Substitutions in a nanobody against a glutaredoxin domain-containing protein

The target is a glutaredoxin domain-containing protein from Tylenchomorpha.

Target sequence: MGAAESKLSEKVDEKGIKKEIGECPVVIYTKSECGYCKMAKDLLEKERINYREHELGHLQREDPETYQKRVNGLVYITRHKTMPQVFICESFIGGFTELNKLAQEGKLKEEISRSNSSSIYWHHHSSFSNSC

Starting nanobody, the first template, numbered sequentially along its chain: QVQLQESGGGLVQPGGSLRLSCAASGFTFSESPMYWVRQAPEKGLEWVSVILGYSGKTYYADSVKGRFTVSRDNAKNTLYLQMNSLKPEDAAQYYCAKYLILGLADRELVRGQGTQVTVSS

In silico complex, binder last:
């Protein structure tokens, strides 16, 4: 059986990505040595928005086949090849540029803050705890 | 074209219950995060709940947590909100909603015409 006969689904982990983006209201995919990834995380932390990070750099080194399937899954879903990739409530919004645009327009906290607006104080844990 | 139609509102006494329904069409319902939002007179739109499409996970505003339950029936393309232990502050026009994705970081919240919930003391 040659590589040309493999189904796309055998090389693309679409189902795994779909499961992961539902794990938390904000999910971000990152890689090692990624300036925009750091900027995106710094922005979320400054806004006191908890998030789940999937850092793929370690996987690229330790299990390159699984890494490629996961990256292929992201590209299949988002049509976006670069990191970071940011999801809010299972919806892809873009990378750092797009996340920053939402923050500057006040729309990022509006979506996330509405889920936390009945809370008197922001949680100080790094992970998102309970809301969209 | 997205179509959302809410029903099930009405007048209820404090402590009572209502179940809202939302009939949905024009998109792949089973894959879409679905929202309940509400608006009281002269107030802004308030987020109430979301149910995610892929995972089915639910999240609630603190003001309704423990009292409201969002659910969906993907076979019937229908979203539900079970509201228990209703309080006067829950009185509002209730809307089901979803985001229409227009591009990267470009989303529009689309809602139906709503259904009125009135809680008389």

Every structure and binding outcome here is a computer model's prediction, not a measurement.

The first candidate carries P33S, S55Q and Y99N. In the template, Ser55 of CDR2 touches target Gly22 and hydrogen-bonds to target Glu90, while the binder's Pro33 and Tyr99 only graze the surface. The candidate is predicted to bind far worse. The model cannot place it reliably, perhaps partly because glutamine is too long for the serine's site.

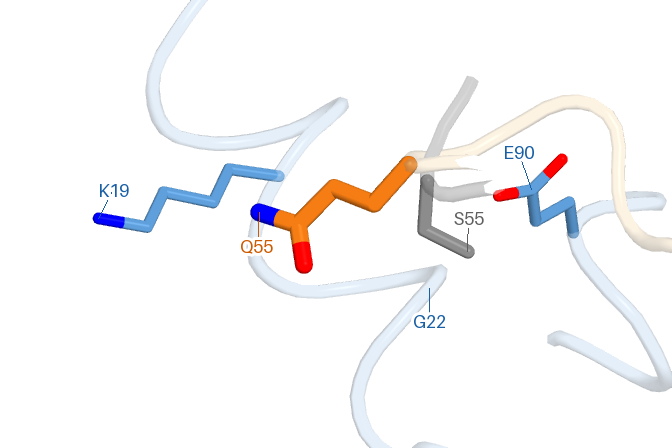
S55Q laid onto the template's pose, with the old side chain gray, the new one orange, and target Lys19, Gly22 and Glu90 blue. These views use one predicted model apiece and draw its polar contacts as dashes; the discussion ignores those that don't recur across predictions.

The second candidate pairs L52F with S55T. The binder's Leu52 rests against target Cys89 and Glu90, the glutamate also held by binder Ser55. Predicted affinity is much lower, and no dependable complex emerges. Both substitutions add bulk, which this version of CDR2 may not accommodate, though neither is tested alone.

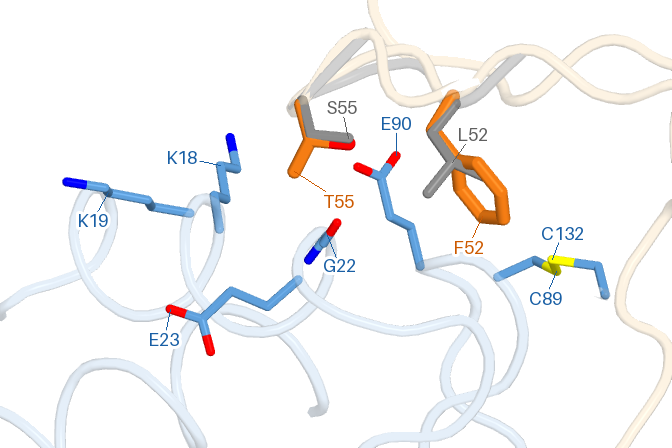
L52F and S55T laid onto the template's pose near target Gly22, Cys89 and Glu90.

Next come Y54W and R107I. Binder Tyr54 lies against target Lys18, Ile21 and Glu90, and Arg107 of CDR3 forms a salt bridge with target Glu111. By the model, this candidate is far less likely to bind. Its placement is uncertain, but isoleucine cannot pair with a carboxylate, so the missing charge is a plausible cost.

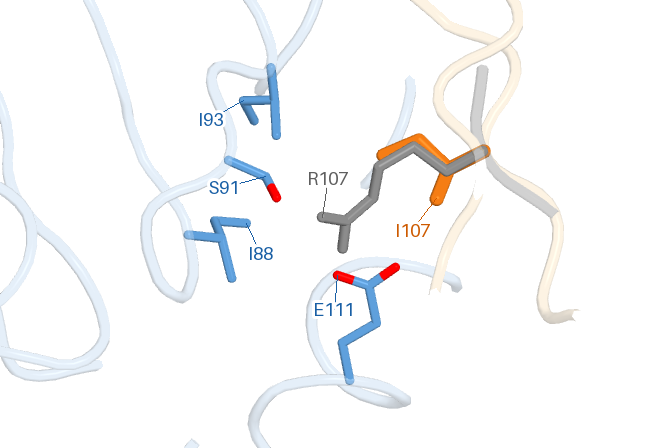
R107I overlaid on the template's pose beside target Ser91, Ile93 and Glu111.

The fourth candidate combines L52Y, S55T and K57S. Besides revisiting two positions around target Glu90, it removes binder Lys57, which hydrogen-bonds to the backbone of target Glu23. It is predicted to bind worse, so the starting design remains the template. No reliable structure shows why, although serine is probably too short to make the lysine's bond.

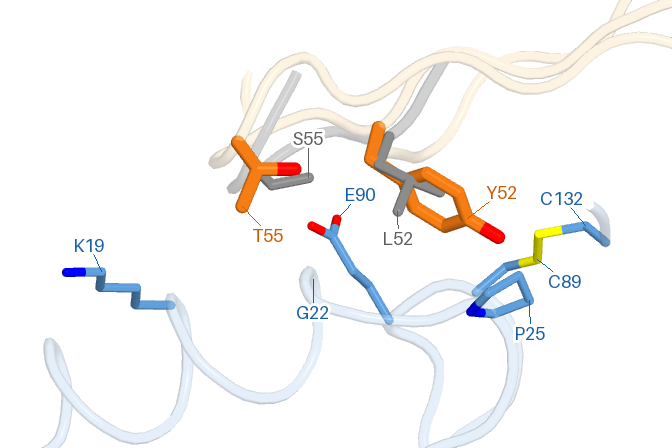
L52Y and S55T overlaid on the template's pose near target Gly22, Pro25, Cys89 and Glu90.

The fifth candidate adds a methyl group at each of two sites, through G53A and S55T. The binder's Gly53 and Ser55 both make backbone hydrogen bonds to target Glu90. Predicted affinity is far higher, and this candidate becomes the template. The pose shifts but both backbone bonds persist. Binder Thr55 gives up the serine's side-chain bond to target Glu90, bonds to the backbone of target Gly22 and touches target Lys19, while binder Arg107 gains contact with target Ile93. Alanine is less flexible than glycine and may steady the loop. Since S55T also appears in two poorer candidates, its value probably depends on its neighbours.

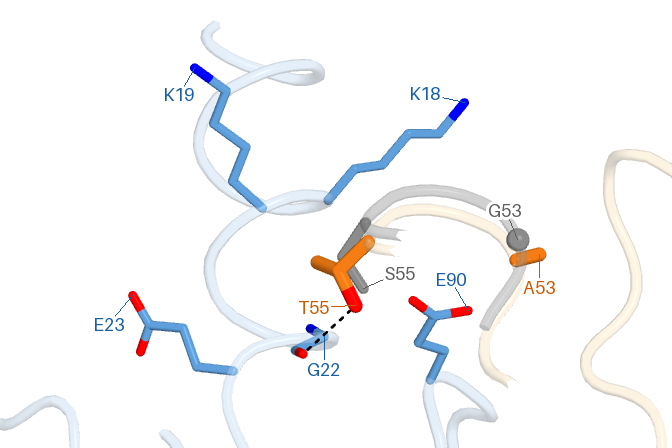
G53A and S55T with target Lys18, Lys19, Gly22, Glu23 and Glu90.

The sixth candidate introduces Y54T, Y59Q and R107N. In the template, Tyr54 covers target Lys18 and Ile21, Tyr59 meets target Pro25 and the Glu23 backbone, and Arg107 engages target Ser91, Ile93 and Glu111. The model finds binding far less likely and settles on no clear arrangement. Trading two rings and a charge for smaller neutral groups probably removes too much of the interface.

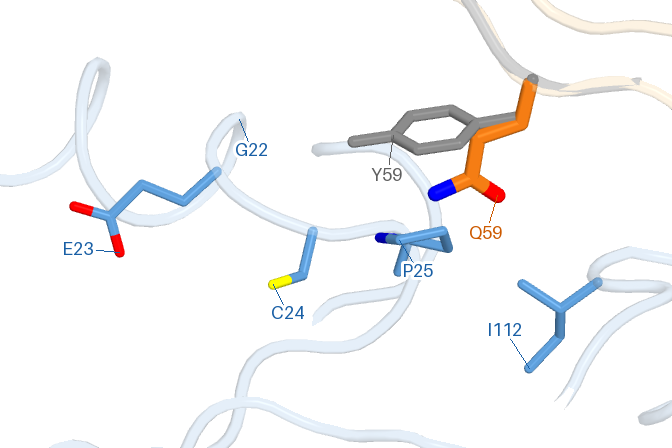
Y59Q laid onto the template's pose near target Glu23, Cys24 and Pro25.

Y54Q, T55Y and L104Y follow. The binder's Tyr54 and Thr55 sit between target Glu90 and the helix bearing Lys18, while Leu104 of CDR3 touches target His80, Phe92 and Glu98. Predicted affinity is lower. In a shifted pose, binder Gln54 loses target Ile21, and binder Tyr55 lacks the threonine's hydrogen bonds. Binder Tyr104 bonds to target His80 but leaves Glu98, and the backbone of binder Tyr60 bonds to target Ser113. These gains apparently do not offset the losses.

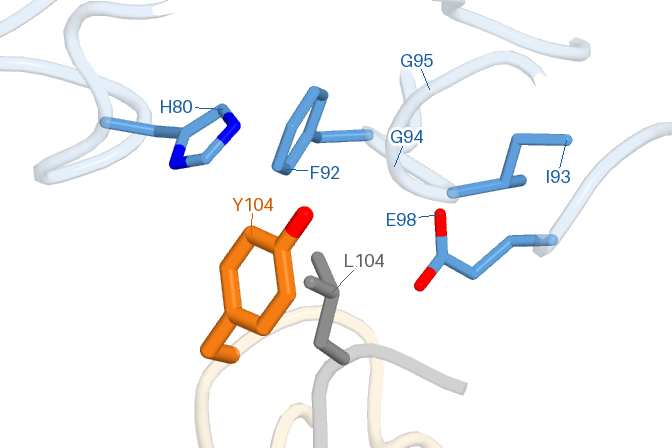
L104Y with target His80, Phe92 and Glu98.

The eighth candidate carries Y54E and Y99N, replacing the binder rings that touch target Lys18, Ile21 and Glu90 at one site and target Glu111 at the other. It is predicted to bind far worse and cannot be placed with confidence. A glutamate might suit target Lys18, but it would offer little to the nonpolar Ile21 and could repel Glu90.

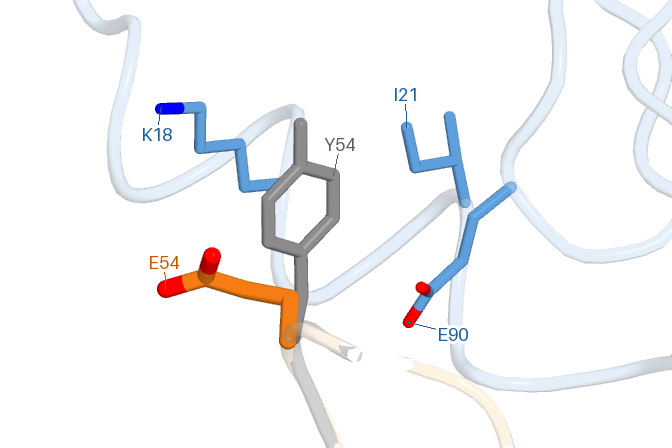
Y54E overlaid on the template's pose beside target Lys18, Ile21 and Glu90.

The ninth candidate combines L52F, Y54W and Y99R. In the template, Leu52 touches target Gly22, Cys89 and Glu90, Tyr54 lies over target Lys18 and Ile21, and Tyr99 leans on target Glu111. This candidate is predicted to bind better and becomes the template. Binder Phe52 reaches target Cys24 as well, and binder Trp54 keeps the tyrosine's partners. Binder Arg99 forms a salt bridge with target Glu111 and bonds to the backbone of target Glu110. Elsewhere, binder Glu31 pairs with target Lys18, and binder Trp47 gains contact with target Arg114.

Charge pairing and fuller packing are likely contributors, though their shares cannot be separated. L52F and Y54W each appeared earlier in a much poorer candidate, which shows why a combination's result cannot be assigned to every substitution in it.

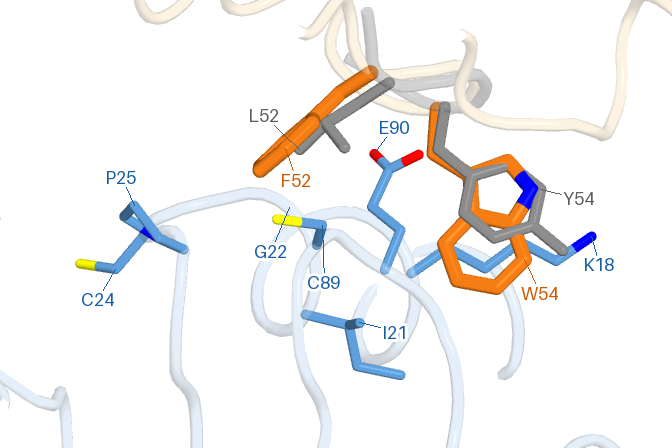
L52F and Y54W with target Lys18, Ile21, Cys24, Cys89 and Glu90.

The tenth candidate alters CDR3 with R99M, L104F and R107H. Both binder arginines form salt bridges with target Glu111, and binder Leu104 sits against target His80, Phe92 and Glu98. Predicted affinity falls sharply. The pose shifts, binder Met99 meets target Ile120, and binder Trp47 loses target Arg114. Although binder Phe104 adds target Gly94 and binder His107 retains target Phe92 and Ile93, both salt bridges are gone, which is the likeliest cause.

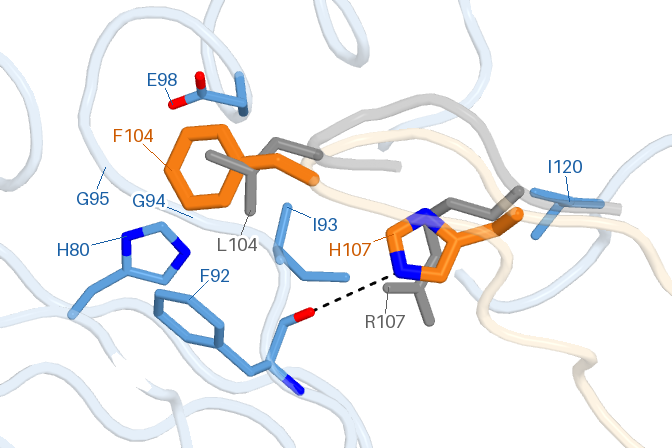
L104F and R107H with target His80, Phe92, Ile93, Gly94 and Glu98.

P33Y and K57T make up the eleventh candidate. Binder Pro33 just brushes target Cys89 and Glu90, and binder Lys57 holds the backbone of target Glu23. Binding is far less likely, by the model, which yields no trustworthy complex. Tyrosine may crowd the proline's site, and threonine probably lacks the lysine's reach.

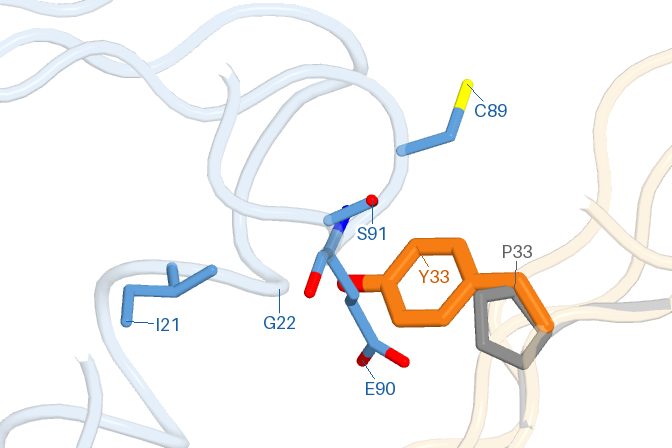
P33Y laid onto the template's pose near target Cys89, Glu90 and Ser91.

The twelfth candidate has Y59M and A105T. Binder Tyr59 rests on target Pro25, and binder Ala105 on target Glu98. It is predicted to bind much worse, with no well-defined placement. A flat ring often suits proline better than a flexible chain does, and a branched threonine may fit poorly where alanine sat, but both explanations are conjecture.

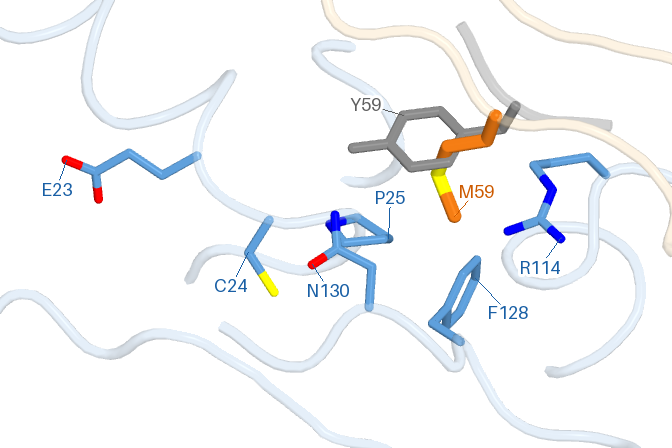
Y59M with target Glu23, Cys24, Pro25 and Arg114.

The thirteenth candidate brings F52R and T55N. Binder Phe52 lies among target Gly22, Cys24, Cys89 and Glu90, and binder Thr55 hydrogen-bonds to target Gly22 and Glu90. Predicted affinity is far lower, and the geometry is unresolved. Despite the nearby glutamate, the largely uncharged patch around the cysteines may be a poor home for arginine.

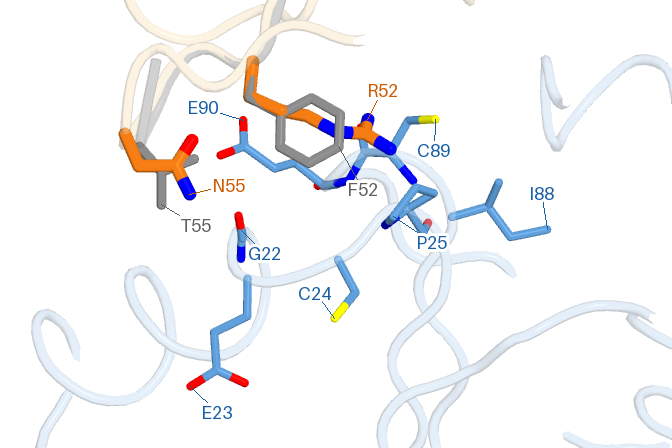
F52R and T55N overlaid on the template's pose near target Gly22, Cys24, Cys89 and Glu90.

In the fourteenth candidate, K57V and R99K replace the binder's link to the target Glu23 backbone and its arginine at target Glu110 and Glu111. The model rates it far less likely to bind. The nanobody adopts a different pose, with its Val57 on target Pro25 and its Lys99 bonded to target Cys89, Ser91 and Asn116. Keeping a positive charge at binder position 99 thus seems insufficient, at least when Lys57 is also lost.

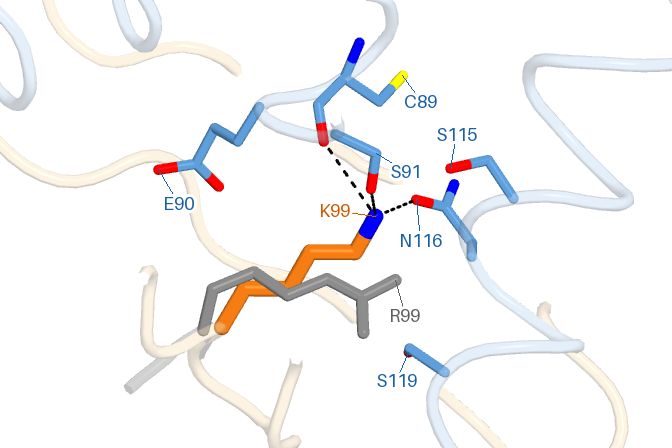
R99K, with the template laid onto the candidate's pose, near target Cys89, Glu90, Ser91 and Asn116.

The fifteenth candidate carries A53G, W54Y and A105S. The binder's Ala53 and Trp54 make backbone bonds to target Glu90, the tryptophan also covers target Lys18 and Ile21, and binder Ala105 touches target Glu98. It is predicted to bind far worse. The restored glycine and tyrosine keep the same partners, while binder Ser105 leaves target Glu98 and only skims Lys101. So small a change in contacts hardly explains the drop, and greater loop flexibility may contribute.

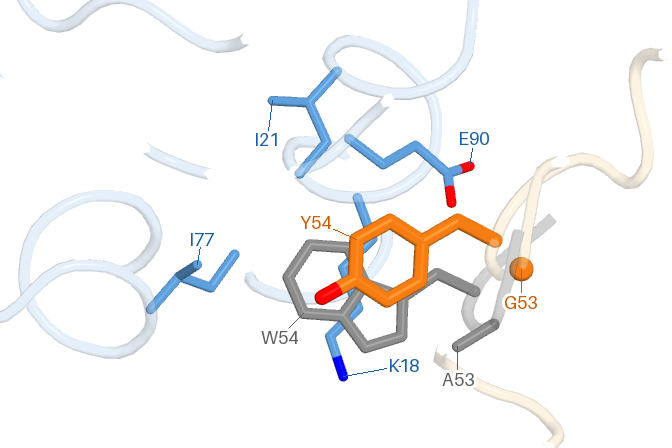
A53G and W54Y with target Lys18, Ile21, Ile77 and Glu90.

The sixteenth candidate pairs F52Y with T55N. The template's Phe52 contacts target Cys24 and Cys89, and its Thr55 lies against target Lys19 and Gly22. Predicted affinity is much lower, and no convincing complex forms. The added hydroxyl may be hard to bury, but T55N is shared with the thirteenth candidate and could account for both results.

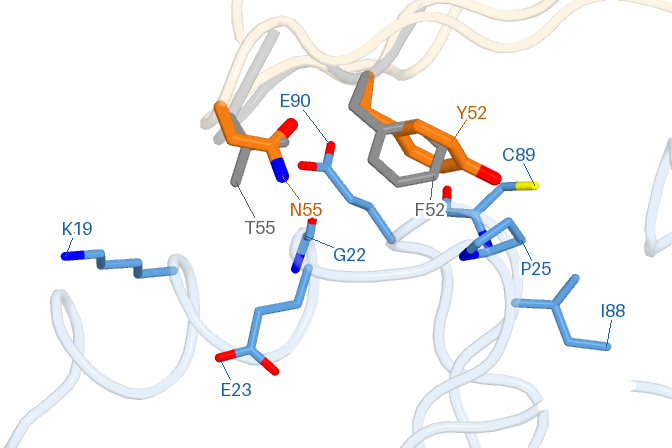
F52Y and T55N laid onto the template's pose near target Lys19, Gly22, Cys89 and Glu90.

The best design overall is the ninth candidate, which carries L52F, G53A, Y54W, S55T and Y99R. It is predicted to bind far better than the starting nanobody, and its interface is modelled with confidence.

Its sequence: QVQLQESGGGLVQPGGSLRLSCAASGFTFSESPMYWVRQAPEKGLEWVSVIFAWTGKTYYADSVKGRFTVSRDNAKNTLYLQMNSLKPEDAAQYYCAKRLILGLADRELVRGQGTQVTVSS

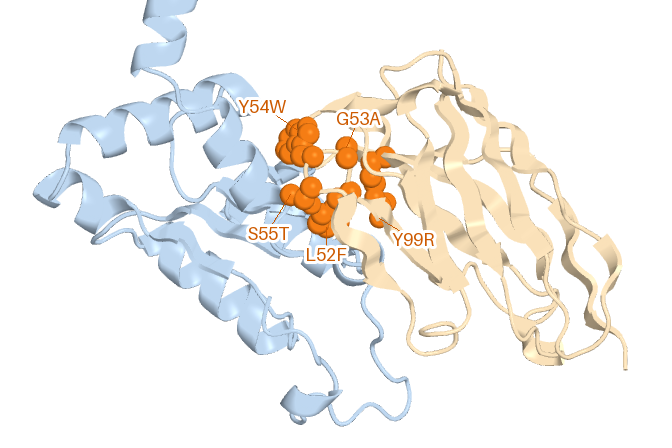
The whole complex, with the target pale blue, the binder pale orange and the side chains that differ from the start as orange spheres.

Against this target, the predictions favor a CDR2 whose backbone at positions 53 to 55 holds target Glu90, with alanine at 53 and threonine at 55. Around that core they favor aromatic binder side chains: Phe52 against target Cys24 and Cys89, Trp54 over target Lys18 and Ile21, and Tyr59 on target Pro25. The binder's long Lys57 reaches the backbone of target Glu23. In CDR3, they favor arginines at 99 and 107 to pair with target Glu111, a nonpolar Leu104 beside target Phe92, and a small Ala105 against target Glu98.

The predictions disfavor combinations that remove those arginines, shorten binder Lys57, replace the rings at binder positions 54 or 59 with nonaromatic side chains, or put arginine or tyrosine at 52 or an amide or ring at 55. Because every candidate changes several residues, these preferences are firmer for the combinations than for any single substitution.